# Shaping a nanobody for the polar loops of a Thermosipho regulator

How does a binder grip a surface with little grease to bury? The site on this transcriptional regulatory protein from Thermosipho, shown here as what may be a single domain, consists mostly of loops rich in glutamate and asparagine. Water already serves such groups well, so a binder must compensate for the water it displaces.

The target sequence: MKTNEIKKGEKIFEEGQEANSVYLIKSGEVVVKFGQLEEKLEKNDVIGIESLINENYTESAIAHTDVKLTELTPEEFKELYSGTDVEKKAIKSFTKRTMKLLGWL

The starting nanobody: QVQLVETGGGLVQAGGSLRLSCATSGFDISKYRMGWYRQAPGKERELVASIRSKGTTDYADSVKGRFTISRDNAKNTISLEMNSLKPDDTAVYYCNIVGSRESGGKNWGQGTQVTVSS

Predicted starting complex, target first:
């Protein structure tokens, strides 16, 4: 588990990259891009949960402002957040974006 | 822009060996699961070997024990060592990113022909 500082405009990860990390946003804003859509995420939002199921990232994540992130392995995220509201919010948020990409919402 | 250039194919007798190489540009392969696919005439393209960013490999049953995939992240290259080749291995071989909706579906190279004769 480590803290990452990302400058405005820098990529955190790109769609199609192997997902090895989950990120918790500690400060700043992150834009996620999926298909032709995008969404802003902020403090206490989580990105990169595809790593929990050993898949590639399905969206790109870019710092919209300067951002501080906590980077976790899938195992660390499960240990710290399994069964929590943080996990539930992260899964719900990601599921909604996937449904928007598919045209269901 | 993403480019993938496959080389090292050729004509070889059954039981022979070949080493394929994939030169990539326009992206950092160290962050991607990479693989070799093959396509014989009239058949669908199939994944035969893959290698994760951390080095873990996986192989189709038809090539397991005979083919070895490797990566050189510093040179942005992926290789496939093929030993004990069989006529059924005859195909055009392609490299690409594995498991990506955006990247894997759009950026195929020309491939390299492998022909294994009896």
């Amino acid at each position: 588990m480590k803290t990452n500082e990302i400058k405005k405009g820098e990529k955190i990860f790109e769609e199609g990259q192997e997902a090895n990390s989950v990120y918790l946003i500690k400060s700043g804003e992150v834009v996620v891009k999926f298909g032709q859509l995008e969404e802003k995420l902020e403090k206490n939002d989580v990105i990169g949960i595809e790593s929990l199921i050993n898949e590639n990232y399905t969206e790109s994540a870019i710092a919209h402002t300067d951002v501080k992130l906590t980077e976790l392995t899938p195992e660390e995220f499960k240990e710290l957040y399994s069964g929590t509201d943080v996990e539930k919010k992260a899964i719900k948020s990601f599921t909604k974006r996937t449904m928007k990409l598919l045209g269901w919402l | 822009q993403v480019q993938l250039v496959e080389t090292g194919g050729g004509l070889v007798q059954a039981g022979g060996s070949l080493r394929l190489s994939c030169a990539t540009s326009g992206f950092d392969i160290s962050k991607y699961r990479m693989g070799w696919y093959r396509q014989a005439p009239g058949k669908e393209r199939e994944l035969v070997a893959s290698i994760r960013s951390k080095g873990t490999t996986d192989y189709a049953d038809s090539v397991k024990g005979r083919f070895t995939i490797s990566r050189d992240n510093a040179k942005n290259t992926i290789s496939l060592e093929m030993n004990s080749l069989k006529p059924d291995d005859t195909a055009v071989y392609y490299c690409n990113i594995v498991g990506s909706r955006e990247s894997g579906g759009k950026n195929w190279g020309q491939g390299t022909q492998v022909t294994v004769s009896s």

Numbering runs sequentially along each chain, following no antibody scheme. All structures and outcomes here are computed, and no experiment supports them.

At the start, the nanobody's CDR1 loop lays K31 against target Q17, while Y32 rests on target G16 and Q17 and hydrogen-bonds to E14. In CDR2, R52 and S53 converge on target E18. In CDR3, V98 makes a backbone hydrogen bond to target N56, and E102 sits near the like charge of target E15.

Mutations are always in the nanobody. Each candidate is built from and compared with the reference, the best design so far.

## 1. What does K54R do in CDR2?

Predicted binding is unchanged. The lysine only grazes target N20, whereas the arginine settles against it. Both are long and positive, and the extra contact brings no evident benefit, so the reference keeps K54.

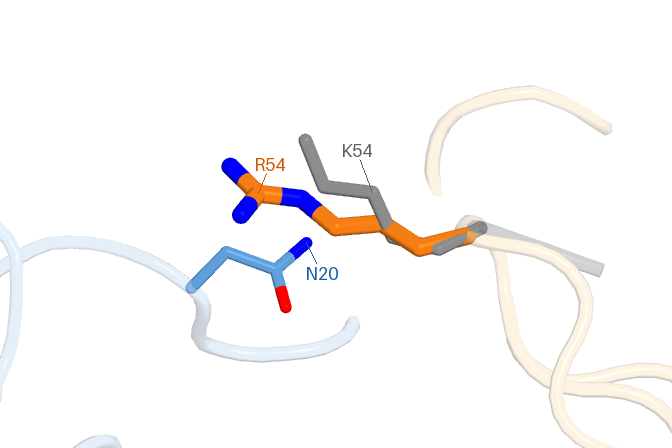
K54R beside target N20, with the old side chain gray, the new one orange and target residues blue. Here and below, any dashes link polar atoms that lie close in one sampled model; the discussion ignores those that don't recur across predictions.

## 2. How does R101Q fare in CDR3?

Computed binding stays about level. The arginine brushes target E15, G35, T58 and L101, while the neutral glutamine finds no lasting partner. Elsewhere, nanobody K54 comes to rest on target N20. The arginine's glancing contacts seem dispensable, but the mutation is not adopted.

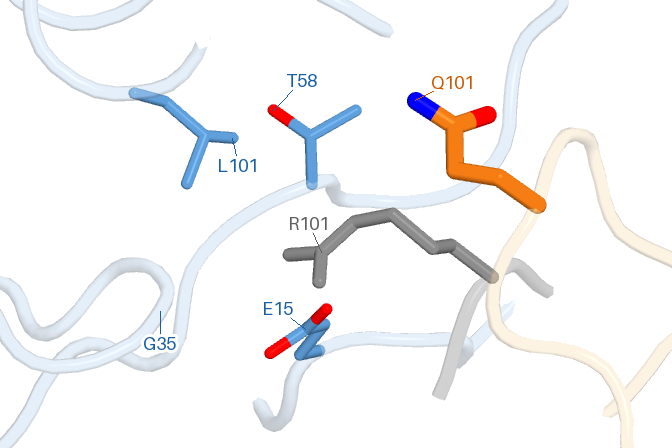
R101Q with target E15, G35, T58 and L101.

## 3. What follows from S53T in CDR2?

Predicted binding is improved. Serine hydrogen-bonds to target E18 and N20, with a backbone bond to E18 as well. Threonine preserves these bonds and also nestles against E18. Its extra methyl group probably tightens the fit without sacrificing the hydroxyl. This candidate becomes the reference.

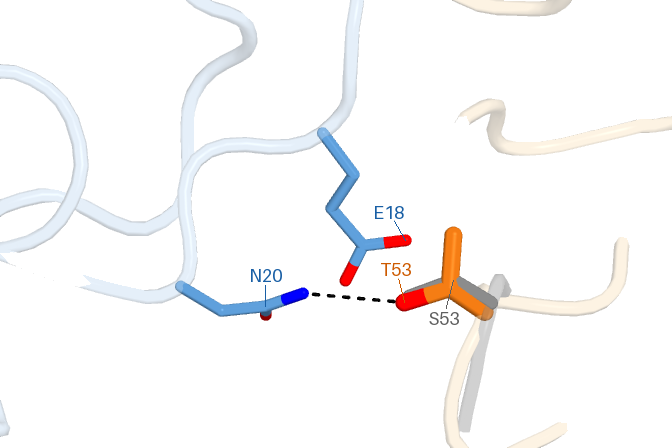
S53T with target E18 and N20.

## 4. What happens with Y32N in CDR1?

The mutation is expected to hurt badly. The tyrosine lies across target G16 and Q17, and with asparagine the nanobody can no longer be placed reliably. Glycine leaves its backbone exposed to a flat ring, a surface that a short amide probably cannot cover. Y32 stays.

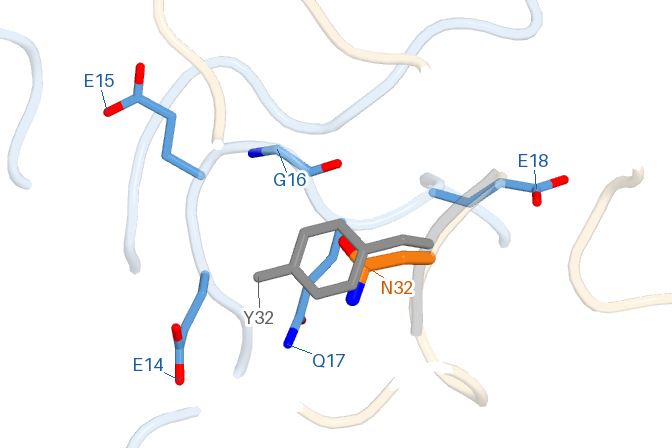
Y32N with the target loop from E14 to E18.

## 5. Where does S100E in CDR3 lead?

It leaves predicted binding much as it was. Serine has only a fleeting contact with target N56, and glutamate brings a negative charge near target E55. Repulsion might be expected, but water may screen the charges at this edge of the interface. The reference keeps S100.

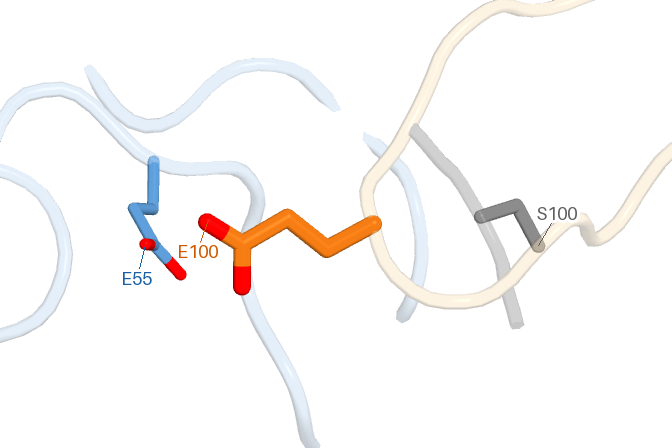
S100E near target E55, with the old binder laid onto the new pose.

## 6. How do K31S, T53V and K54A act together?

Computed binding goes down sharply, and the candidate is dropped. In the reference, K31 meets target Q17 and E18, T53 bonds to E18 and N20, and K54 skims N20. The candidate has no dependable binding position. Valine copies threonine's shape without its hydroxyl, a plausible cause, but the shortened lysines could also be responsible.

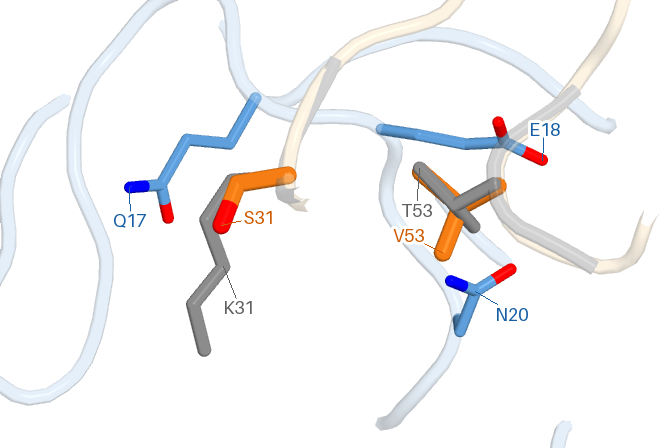
T53V and K31S with target Q17, E18 and N20, the candidate laid onto the reference pose.

## 7. What comes of K31Y, R101K and S103Y?

Together they are predicted to strengthen binding. In CDR1, Y31 retains the lysine's contact with target Q17 and its backbone pairing with E18. In CDR3, R101 has a salt bridge to target E15 in the reference, and K101 gives it up.

S103 has no steady partner, but Y103 lies against target E15 and T58 and makes a backbone hydrogen bond to N56. This new patch is an attractive explanation, though no mutation can take the credit alone. All three join T53 in the new reference.

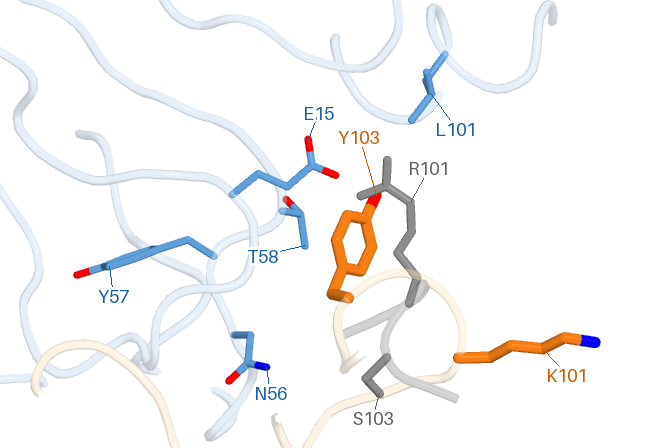
S103Y and R101K with target E15, N56, Y57, T58 and L101, the old binder laid onto the new pose.

## 8. What is the effect of R52L in CDR2?

It is predicted to impair binding severely. Arginine lies along target E18, forms a salt bridge with it and hydrogen-bonds to target N54. Leucine can supply neither charge nor side-chain hydrogen bonds, which likely explains why no trustworthy complex emerges. R52 remains.

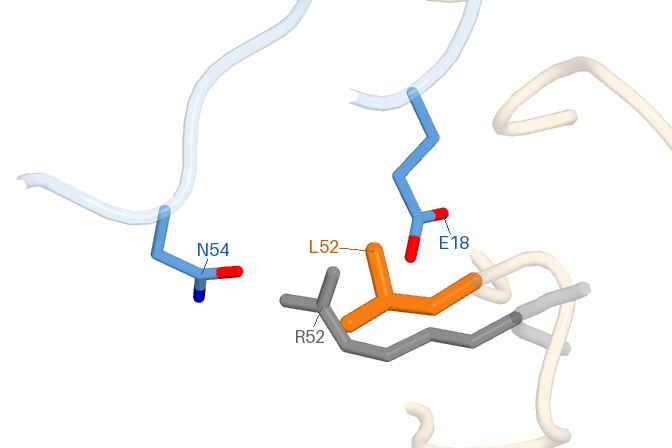
R52L with target E18 and N54.

## 9. What do Y31N, S100P and Y103L add up to?

Predicted binding is greatly reduced. N31 keeps the contacts with target Q17 and E18, and P100, like the serine, just brushes target E55. L103 still touches target E15 and T58 but loses the backbone bond to N56. That loss, the missing rings or proline's rigidity could each contribute. None of the mutations is kept.

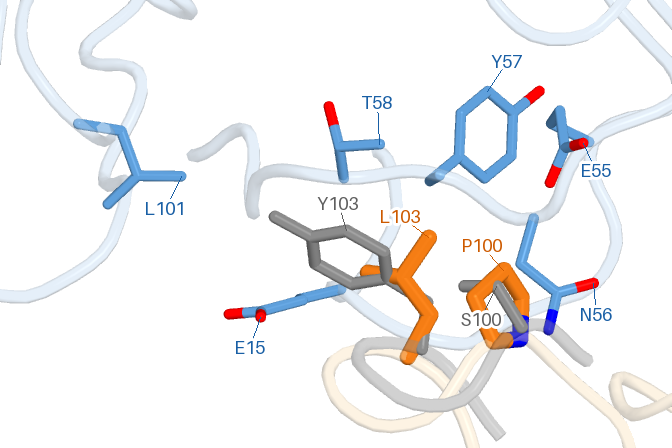
Y103L and S100P with target E15, E55 through T58, and L101.

## 10. How does Y32E play out?

Computed binding falls steeply. The ring over target G16 and Q17 is gone, and the nanobody's placement becomes uncertain. A negative charge may be unwelcome among the target's glutamates, but neutral asparagine fares poorly here too, so loss of the tyrosine is the simpler explanation. The reference stands.

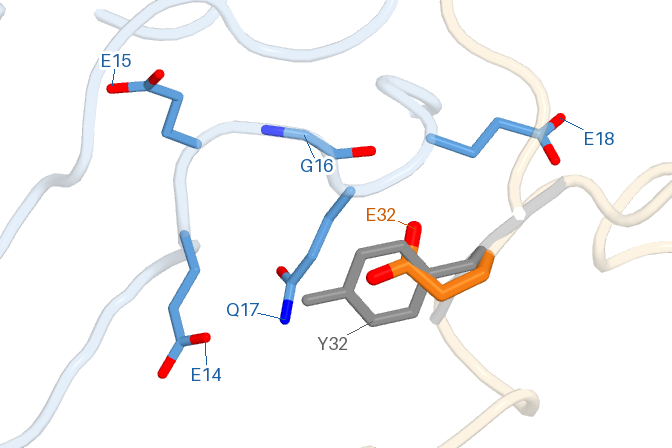
Y32E with target E14 through E18, the candidate laid onto the reference pose.

## 11. What does Y31L change?

This mutation is predicted to weaken binding and is set aside. Leucine, like tyrosine, touches target Q17 and keeps the backbone pairing with E18, so the contacts alone do not explain the drop. Perhaps a flat ring covers the glutamine better than a branched chain does.

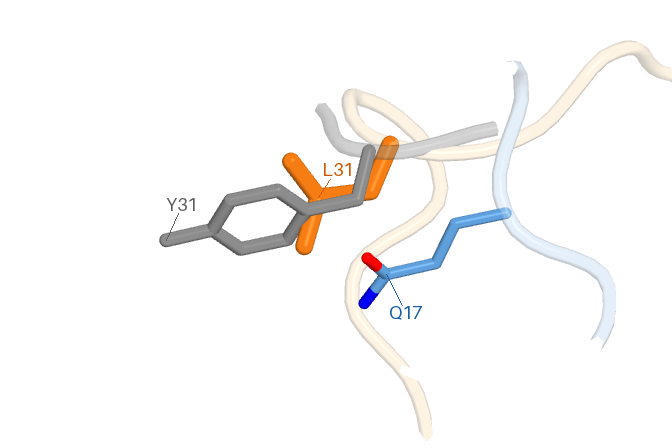
Y31L beside target Q17.

## 12. What results from T53H, K54L and Y103H?

The combination is expected to hurt greatly, and it is not carried forward. It disturbs T53 at target E18 and N20, K54 at N20, and Y103 at target E15, N56 and T58. No convincing arrangement remains. Histidine may be too bulky for the threonine's place, but with CDR2 and CDR3 both altered, the cause is unresolved.

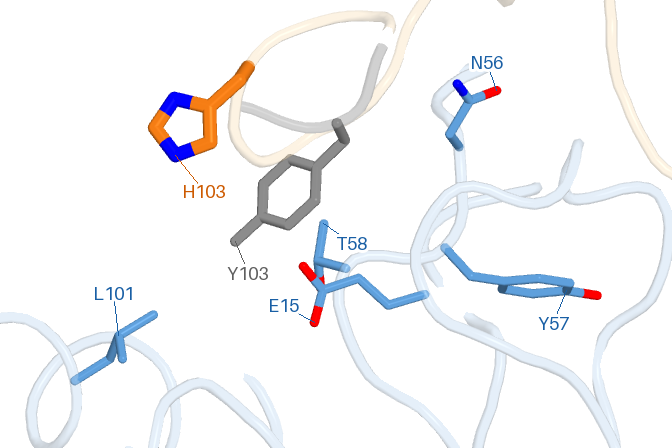
Y103H with target E15, N56, Y57, T58 and L101, the candidate laid onto the reference pose.

## 13. How does the design respond to R33E, R52P and K54T?

Predicted binding is heavily reduced, and the docking becomes unreliable. R33 in CDR1 grazes target E18, so glutamate there could repel it. Proline removes R52's salt bridge to E18 and its bond to target N54, while threonine replaces the lysine resting on target N20. Given R52L, losing that arginine may be enough. The reference is retained.

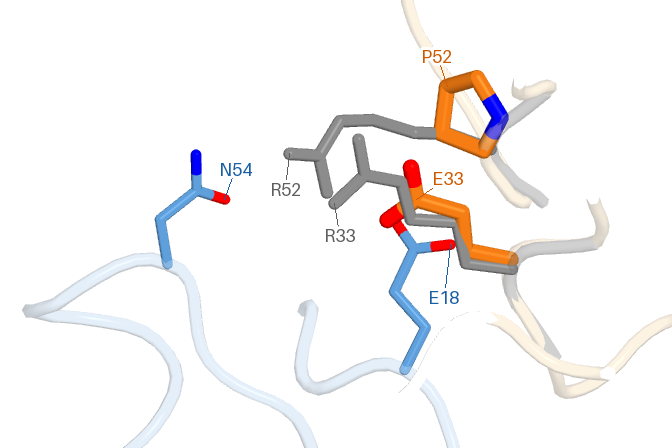
R33E and R52P with target E18 and N54, the candidate laid onto the reference pose.

## 14. What difference does Y31F make?

Predicted binding is essentially unchanged. Phenylalanine preserves the contact with target Q17 and the backbone pairing with E18. Set beside Y31L, this suggests that the ring is useful and its hydroxyl optional. With nothing gained, Y31 stays.

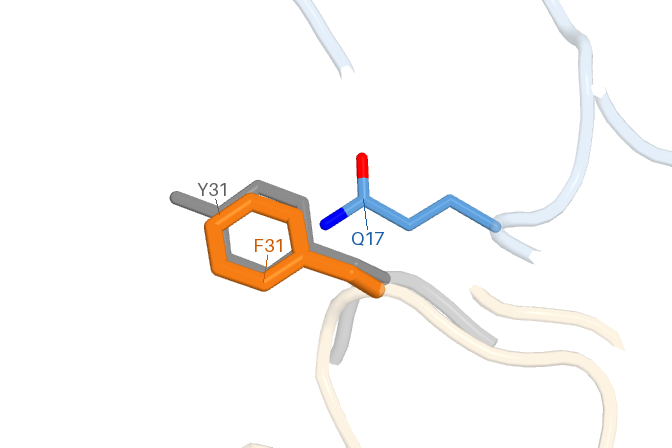
Y31F beside target Q17.

## 15. Where do Y31H, T53V and K54P take the design?

They are predicted to weaken binding drastically and are discarded. Y31 at target Q17 and T53 and K54 at target N20 all change, and the complex has no reliable geometry. As in candidate 6, valine removes the hydroxyl at position 53. Proline may also distort CDR2 and histidine alters the ring, so the blame cannot be assigned.

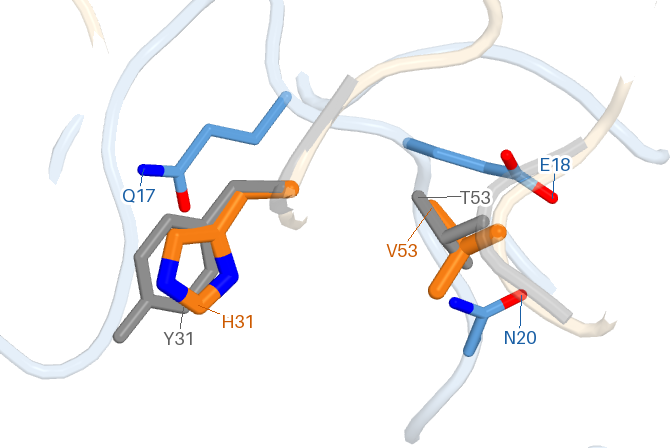
T53V and Y31H with target Q17, E18 and N20, the candidate laid onto the reference pose.

## 16. What happens with Y31V?

Computed binding goes down a long way. Valine still meets target Q17 and pairs with the E18 backbone, but nanobody Y103 loses its hold on target E15, N56 and T58. Nanobody G99 gains a backbone bond to N56, evidently without compensating. A smaller side chain in CDR1 may change how CDR3 is seated. The reference keeps Y31.

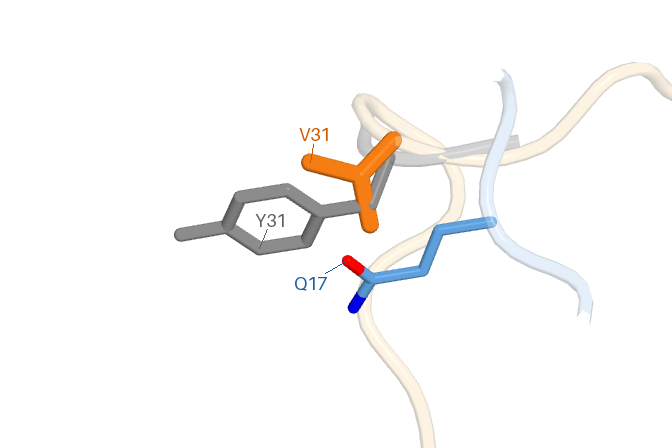
Y31V beside target Q17.

## 17. How do Y32H, I97S and Y103L fare together?

This set is predicted to impair binding substantially. H32 touches target Q17 but no longer G16. S97 loses the isoleucine's light contact with target G16 and N56, and L103 keeps none of the tyrosine's contacts. The nanobody shifts, and R52 gains a bond to the backbone of target N54. The smaller side chains may jointly loosen the fit, and none is adopted.

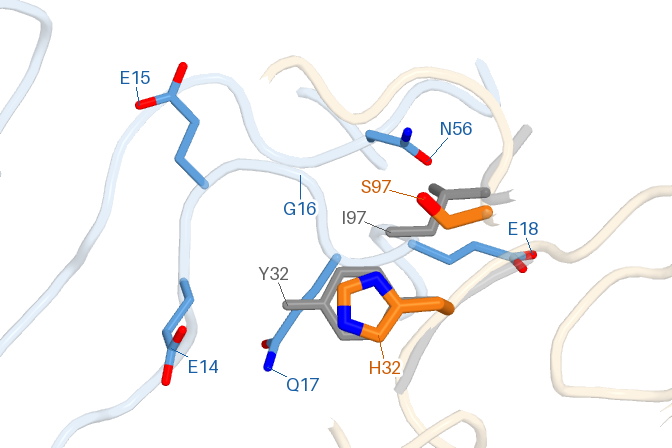
Y32H and I97S with target E14 through E18 and N56.

## 18. What does I97L do in CDR3?

Predicted binding is reduced, so I97 stays. Isoleucine only skims target G16 and N56, and leucine makes no steady contact. Nanobody Y103 also comes away from target E15, N56 and T58. These side chains are isomers, which suggests that isoleucine's particular branching helps position CDR3.

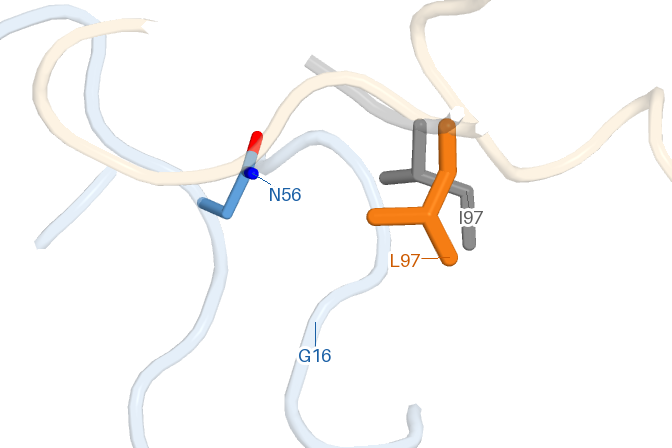
I97L with target G16 and N56.

## What does this target want from a binder?

The best design is candidate 7, carrying K31Y, S53T, R101K and S103Y. Its predicted binding is greatly improved over the start, although the modelled interface is only moderately certain.

Its sequence: QVQLVETGGGLVQAGGSLRLSCATSGFDISYYRMGWYRQAPGKERELVASIRTKGTTDYADSVKGRFTISRDNAKNTISLEMNSLKPDDTAVYYCNIVGSKEYGGKNWGQGTQVTVSS

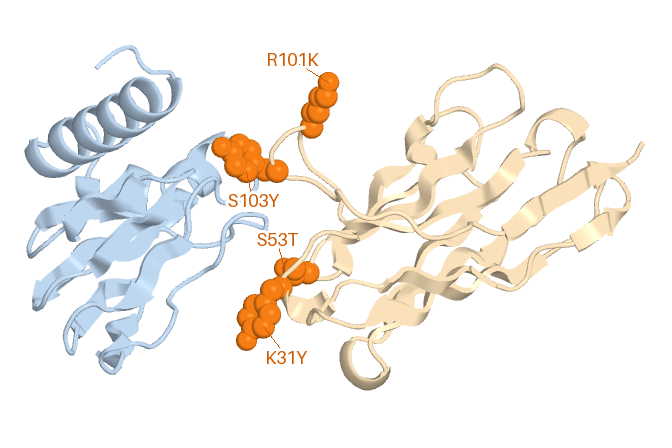
The whole final complex, with the target pale blue, the binder pale orange and side chains that differ from the start as orange spheres.

The predictions favor aromatic rings in CDR1 over the target's G16 and Q17: tyrosine at nanobody position 32, and tyrosine or phenylalanine at 31, where the backbone pairs with target E18. In CDR2 they favor R52 for its salt bridge to target E18 and bond to N54, and T53 for combining a hydroxyl near target N20 with a snug fit against E18.

In CDR3, the favored design reaches target N56 through backbone bonds from V98 and Y103, and lays Y103 against target E15 and T58, apparently supported by I97. That tyrosine is never tested alone, so its role is less certain. Nanobody positions 54, 100 and 101 each tolerate the single substitution tried there.

The predictions argue against leucine or valine at nanobody position 31, asparagine or glutamate at 32, and leucine at 52 or 97. Overall, they favor flat rings laid over this target's loops, with a positive charge and hydrogen-bonding groups gathered around its E18.